Designing a minibinder against a DUF5655 domain-containing protein

How does a small protein grip a surface where oily side chains lie among charged and polar ones? The site on this DUF5655 domain-containing protein from Methanosphaera spans helices and a loop, mixing isoleucine, leucine and methionine with arginine and glutamine. Covering nonpolar groups generally pays, but taking water from polar groups is costly unless they find new partners.

Target sequence: MTYGDKSIVEIIGDDEYPLCEMFNKLISRIDSKTSNVVKQINDDEIIYSNRNMEFAKIIPEEDHVKVIVEVPYDRIIDLSGRCSVEKFAGYNETDLVSFNITNQMDMQYAVSMYDQAYTYVKRLKL

Starting minibinder, 65 residues: HEEEKKKAVREFNYDMMVAAANNVGMVKDWISQTPPGSKESKELKKLLKKAIGIFKKRLKAYLAS

This is the structural model for those sequences.
């Protein structure tokens, strides 16, 4: 559920969203890493995929920005120690690994998780 | 089949070592963006020590595989 039940497009420019600056900065850092990554902006989430395999999502919620990566949790290093893990619930039998960002330090952990998920997905043989 | 399992273990250990090394580099980069001596810089230096420890363990695991 996005901030104010607004679309992603509305939220990107919404100065009343307290986390708007952090949300846009996270997107900017992730977008600068895009090579062979397709970004889709839906009504309620931003989706990143490689070769039609979704591996990351960003959702601007009321009290945090949620980042979800789709990777086996034992194939990544979670420096935060605070990720929520849903085993085998992700695309292609990966885990859904989520982390909520409320400050600038949290963003750094989320970027690390994004990089690791991308590294995993780009090594998959189709 | 035993050779395939050995390759899979080695590839897993390699991937984890690379991820650990990338984490060390990312934390160093994060530190460089903070004011020296700040609370944020000090917390990131603690994280760097943890990241280096993890890398050393993963390097050892890869070299043993």
């Amino acid at each position: 559920m996005t901030y104010g039940d607004k679309s992603i497009v509305e939220i990107i420019g919404d100065d009343e969203y307290p986390l708007c600056e952090m949300f846009n900065k996270l997107i900017s850092r992730i977008d600068s890493k895009t090579s062979n990554v397709v970004k889709q902006i839906n009504d309620d989430e931003i989706i990143y995929s490689n070769r039609n395999m979704e591996f990351a999502k960003i959702i601007p919620e009321e009290d945090h920005v949620k980042v979800i990566v789709e990777v086996p949790y034992d194939r990544i290093i979670d420096l935060s120690g605070r990720c929520s893990v849903e085993k085998f619930a992700g695309y292609n039998e990966t885990d859904l690994v989520s982390f909520n960002i409320t400050n600038q330090m949290d963003m750094q952990y989320a970027v690390s998780m994004y990089d690791q998920a991308y590294t995993y997905v780009k090594r998959l043989k189709l | 089949h035993e050779e395939e399992k050995k390759k899979a273990v080695r590839e897993f250990n390699y991937d984890m070592m690379v991820a650990a090394a990338n984490n060390v580099g990312m934390v160093k980069d994060w530190i460089s963006q903070t004011p020296p001596g700040s609370k944020e810089s000090k917390e990131l230096k603690k994280l760097l020590k943890k990241a280096i420890g993890i890398f050393k363990k993963r390097l050892k695991a890869y070299l043993a595989s």

All structures and outcomes described here come from model predictions, and none from experiment. The binder meets the target with two helices, and each step makes one replacement in the best design so far.

1. What does A19G do in the binder's first helix, where A19 rests against target Q116? It is predicted to diminish binding. No reliable bound arrangement emerges. Glycine lacks alanine's methyl group and makes helices more flexible, and either effect could account for the loss.

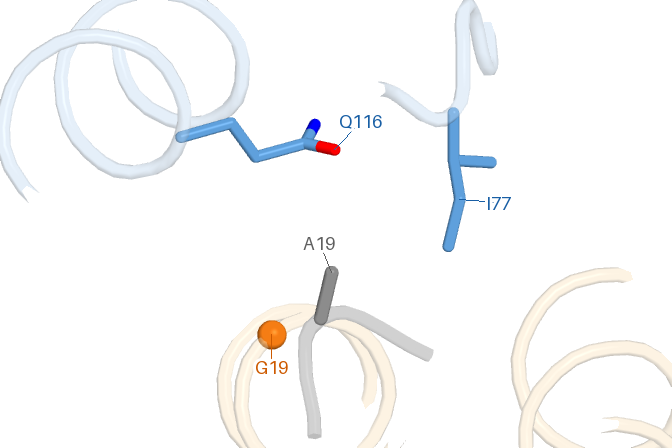
A19G is shown near target I77 and Q116, with the old side chain in gray, the new one in orange and target residues in blue. Dashes in these pictures mark polar contacts in a single prediction; some don't hold up in repeat predictions, and the text doesn't count them.

2. Binder L44, in the second helix, lies against target M105, so how does L44E fare? Predicted binding diminishes sharply, and the binder's placement becomes uncertain. A charged carboxylate is probably a poor substitute for leucine beside a nonpolar methionine.

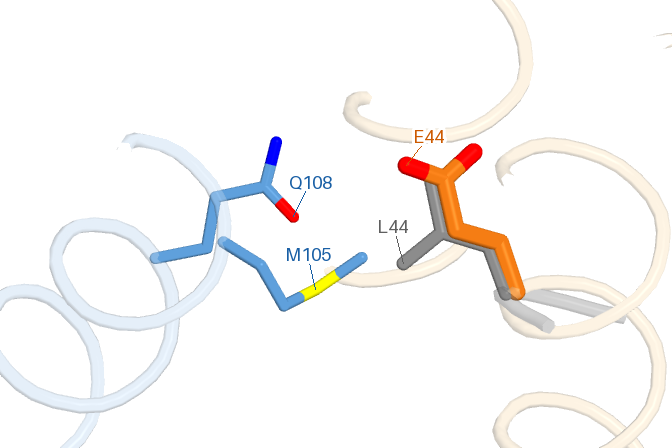
L44E is laid onto the earlier design's pose, beside target M105 and Q108.

3. What follows from M16W, at a first-helix methionine that touches target R75, I76 and I77? The replacement is predicted to diminish binding. The complex cannot be modelled with confidence, perhaps because the broad, rigid indole ring does not fit where a flexible chain does.

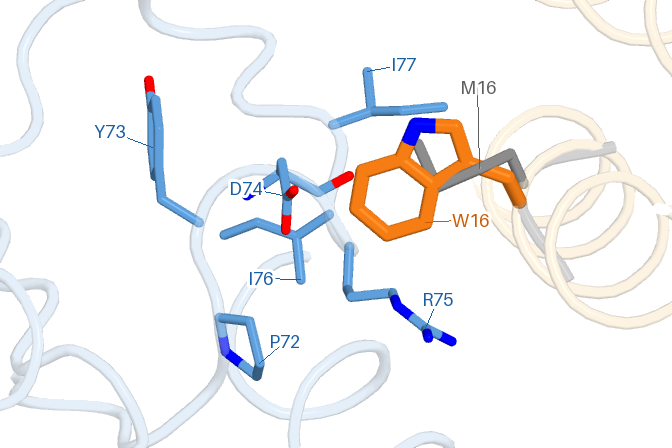
M16W is overlaid on the earlier pose, along target residues P72 to I77.

4. How does F12Y affect a first-helix position whose ring leans on target R75? It is predicted to boost binding. Tyrosine keeps the R75 contact and adds a hydrogen bond to the backbone of target D74, the likely source of the gain. F12Y is carried forward.

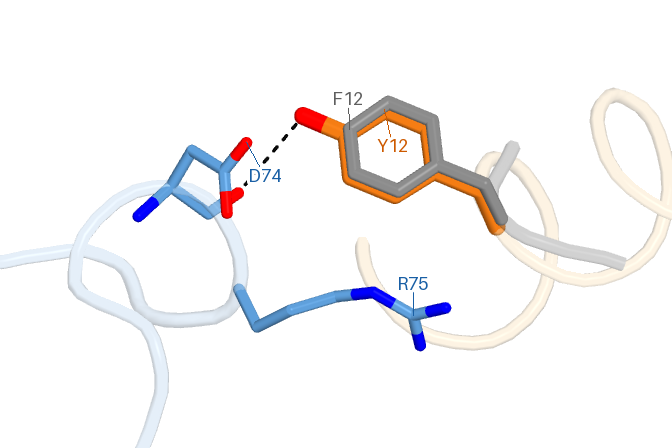
F12Y appears with target D74 and R75.

5. Binder N23 touches target L79 and hydrogen-bonds to target S112, so what happens with N23H? Binding is expected to diminish greatly, and no dependable complex is found. Histidine can also form hydrogen bonds, but its larger ring may be unable to reproduce the geometry of the small amide on the first helix.

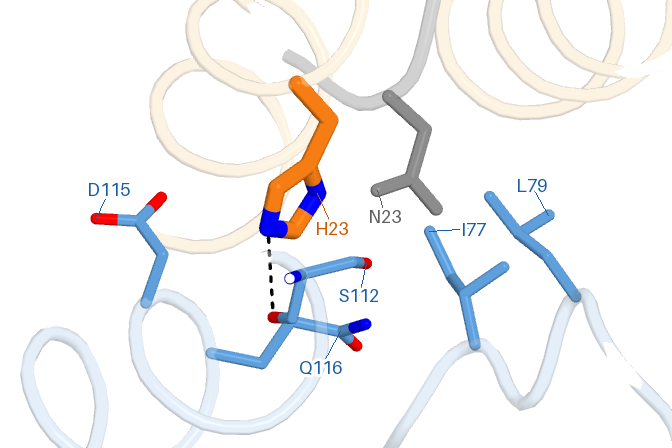
N23H is drawn among target I77, L79, S112, D115 and Q116.

6. What is the effect of L47N, where the second helix meets target L79 and Y109 in the best design so far? It is predicted to diminish binding severely. The binder has no well-defined position, plausibly because a polar amide cannot replace leucine in this nonpolar contact.

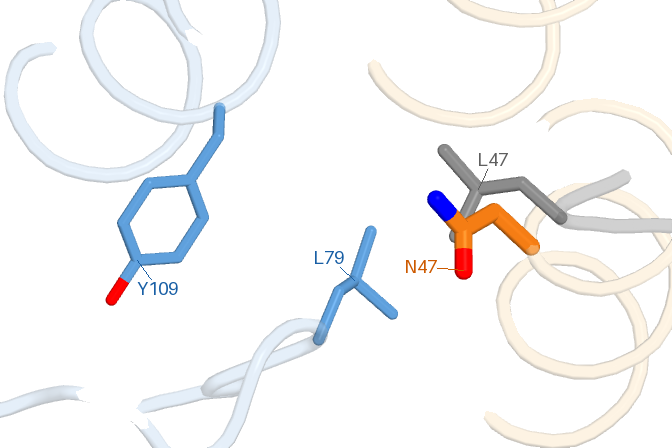
L47N is shown with target L79 and Y109.

7. Binder A20, on the first helix, just grazes target I77, so what comes of A20E? Computed binding diminishes steeply, with no trustworthy docked structure. The alanine may occupy a spot with little room for a longer side chain, especially one that brings charge close to isoleucine.

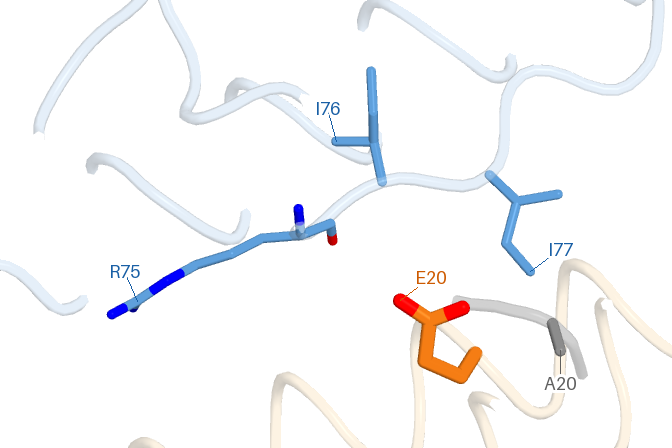
A20E sits near target R75, I76 and I77.

8. How does L47D compare with the leucine that contacts target L79 and Y109? It is predicted to diminish binding greatly, and the bound arrangement is unresolved. Aspartate and asparagine both branch much as leucine does, so their shared outcome suggests that this position needs nonpolar character as well as shape.

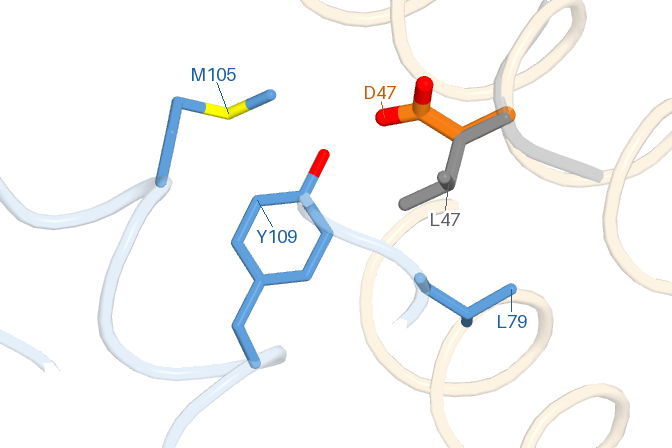
L47D is placed on the earlier pose, near target L79, M105 and Y109.

9. What does E11I change at a first-helix position with no consistent target contact? The replacement is predicted to boost binding. I11 now lies against target R123, and binder D15 gains a contact with target T119. Isoleucine probably takes advantage of the hydrocarbon stretch of the arginine side chain. E11I joins F12Y in the best design so far.

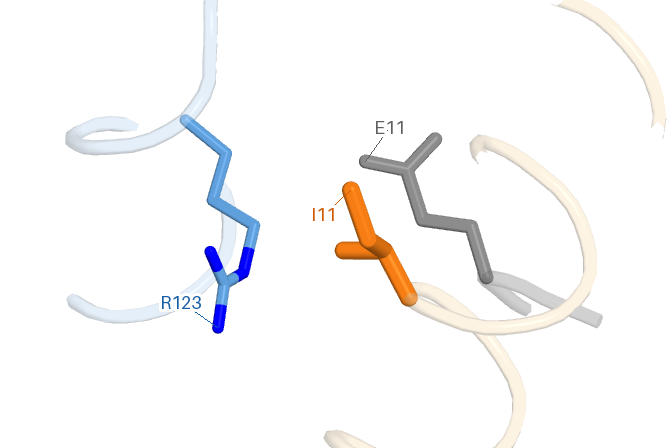
E11I is pictured beside target R123.

10. What happens when L47I replaces the leucine against target L79 and Y109 with its isomer? Predicted binding is essentially unchanged. I47 keeps the L79 contact but not the one with Y109, which binder M26 now touches. The position seems to accept another aliphatic shape, and L47 is retained.

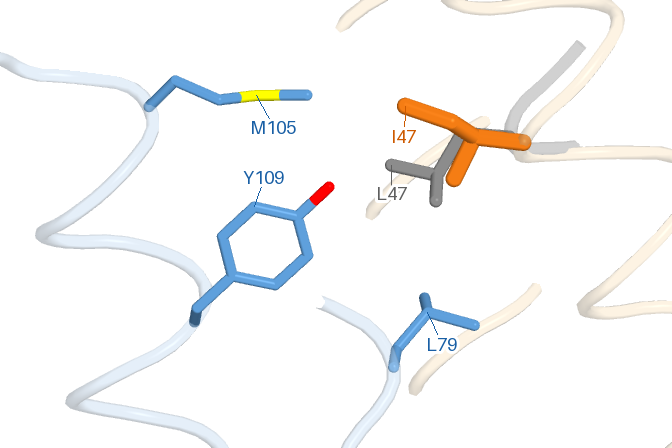
L47I appears among target L79, M105 and Y109.

11. Binder Y12 rests on target R75 and hydrogen-bonds to the target D74 backbone, so how does Y12R do? It is predicted to diminish binding markedly, leaving no convincing bound structure. Losing the aromatic ring and placing a positive charge beside R75 are both likely costs.

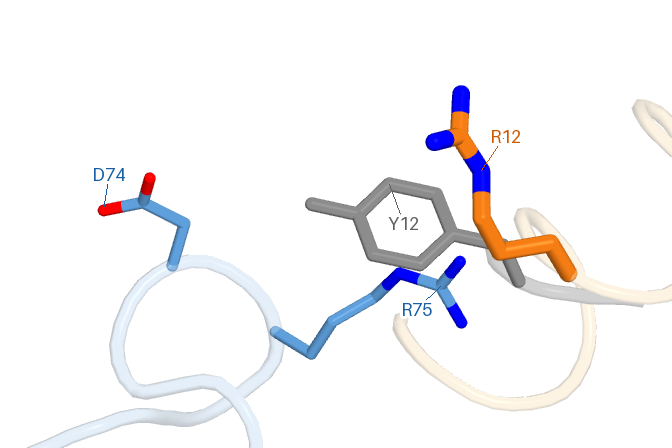
Y12R is drawn next to target D74 and R75.

12. What results from D15K, at a first-helix aspartate that touches target T119 and forms a salt bridge with target R123? Modelled binding diminishes drastically, and the binder cannot be placed reliably. Reversing the charge presumably turns attraction to R123 into repulsion.

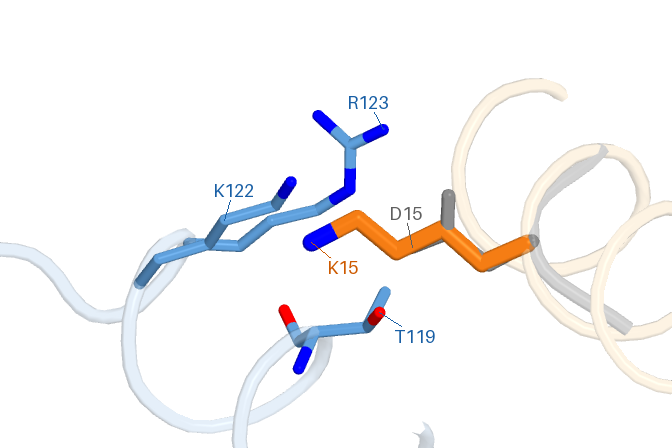
D15K is superimposed on the earlier pose, with target T119, K122 and R123.

13. How does I54H fare on the second helix, where isoleucine meets target I77? It is predicted to diminish binding strongly. Histidine still touches I77, so the contacts alone do not explain the loss. Its flat, more polar ring may be a poorer partner for an aliphatic side chain.

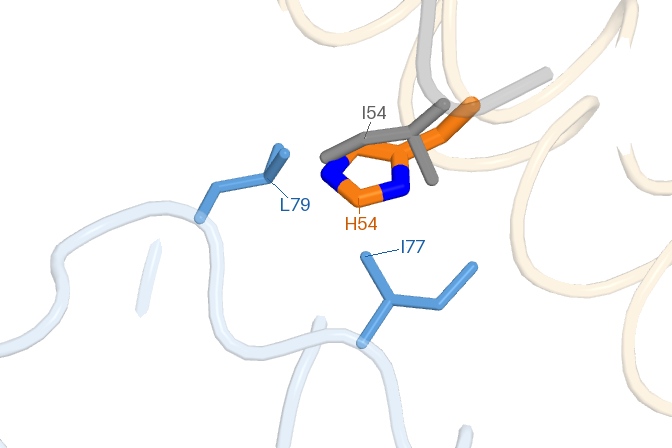
I54H is shown near target I77 and L79.

14. Binder W30, on the first helix, now contacts target M105 and Q108, so what does W30M bring? It is predicted to boost binding substantially. M30 keeps both partners and also reaches target Y109. Binder M26 gains a contact with Y109 and binder D29 a hydrogen bond to Q108, while binder Y12 loses its hydrogen bond to target D74. The slimmer, flexible methionine may let this end of the helix settle more snugly. W30M is carried forward.

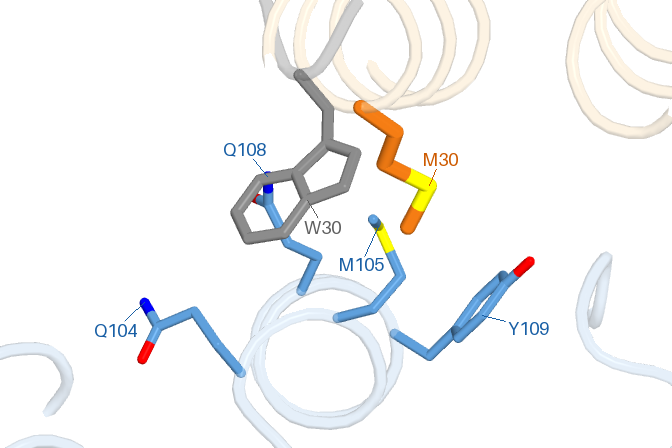
W30M appears with target Q104, M105, Q108 and Y109.

15. With binder Y12 now touching just target R75, what does the reversal Y12F do? Predicted binding stays about level. Phenylalanine keeps the R75 contact. This fits step 4 if the hydroxyl helps only when it can form its hydrogen bond. Y12 remains in place.

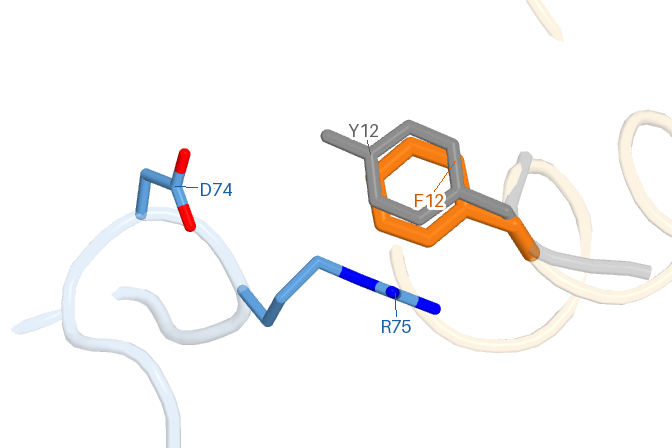
Y12F is pictured with target D74 and R75.

16. What is the effect of M16I, where methionine currently lies against target R75 and I77? It is predicted to leave binding much the same. I16 touches target I76 and I77, trading one neighbor for another. Together with M16W, this suggests room for a medium-sized nonpolar side chain but not a bulky one. M16 is kept.

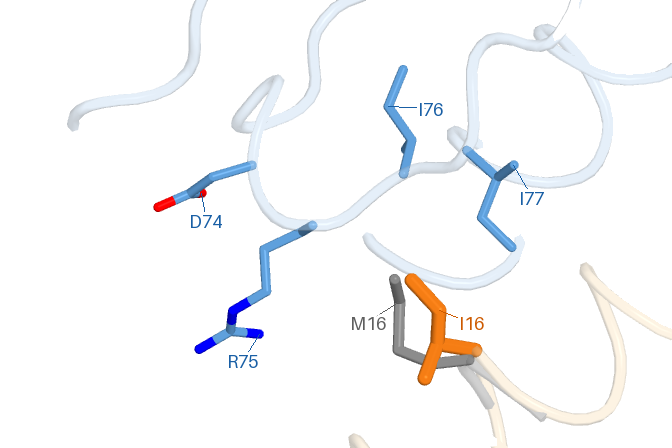
M16I is drawn alongside target D74, R75, I76 and I77.

The best design overall is E11I/F12Y/W30M, a combination predicted to boost binding greatly over the start, with a confidently modelled interface.

Final sequence: HEEEKKKAVRIYNYDMMVAAANNVGMVKDMISQTPPGSKESKELKKLLKKAIGIFKKRLKAYLAS

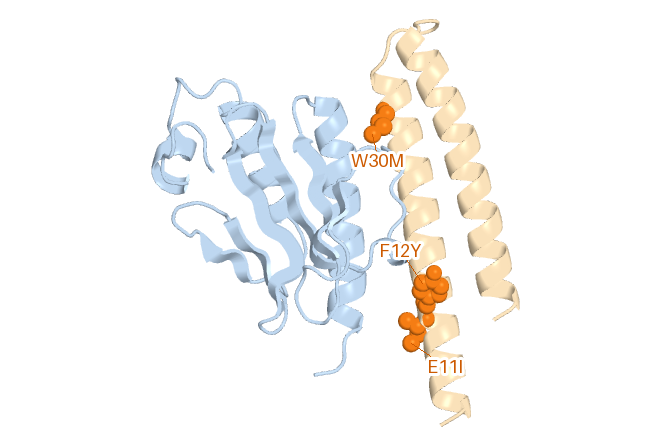
The whole final complex is shown with the target in pale blue, the binder in pale orange and the side chains of E11I/F12Y/W30M as orange spheres.

What does this target want from a binder? Over the target's loop residues I77 and L79, the predictions favor medium-sized nonpolar side chains: methionine or isoleucine at binder position 16, leucine or isoleucine at 47, and isoleucine at 54. Near target M105, Q108 and Y109, they favor methionine over tryptophan at binder position 30, accompanied by binder M26 and D29. Leucine is preferred to glutamate at binder position 44, although its starting contact with M105 is not part of the final interface.

At the target's arginines, the predictions favor an aromatic ring at binder position 12 against R75, and isoleucine at 11 with aspartate at 15 against R123. In the middle of the binder's first helix, they favor keeping the compact residues: alanine at 19 and 20, and asparagine at 23 for its hydrogen bond to target S112.

In the binder, the predictions argue against polar or charged replacements at 44, 47 and 54, positive charge at 12 or 15, glycine at 19, and the larger side chains tried at 16, 20 and 23.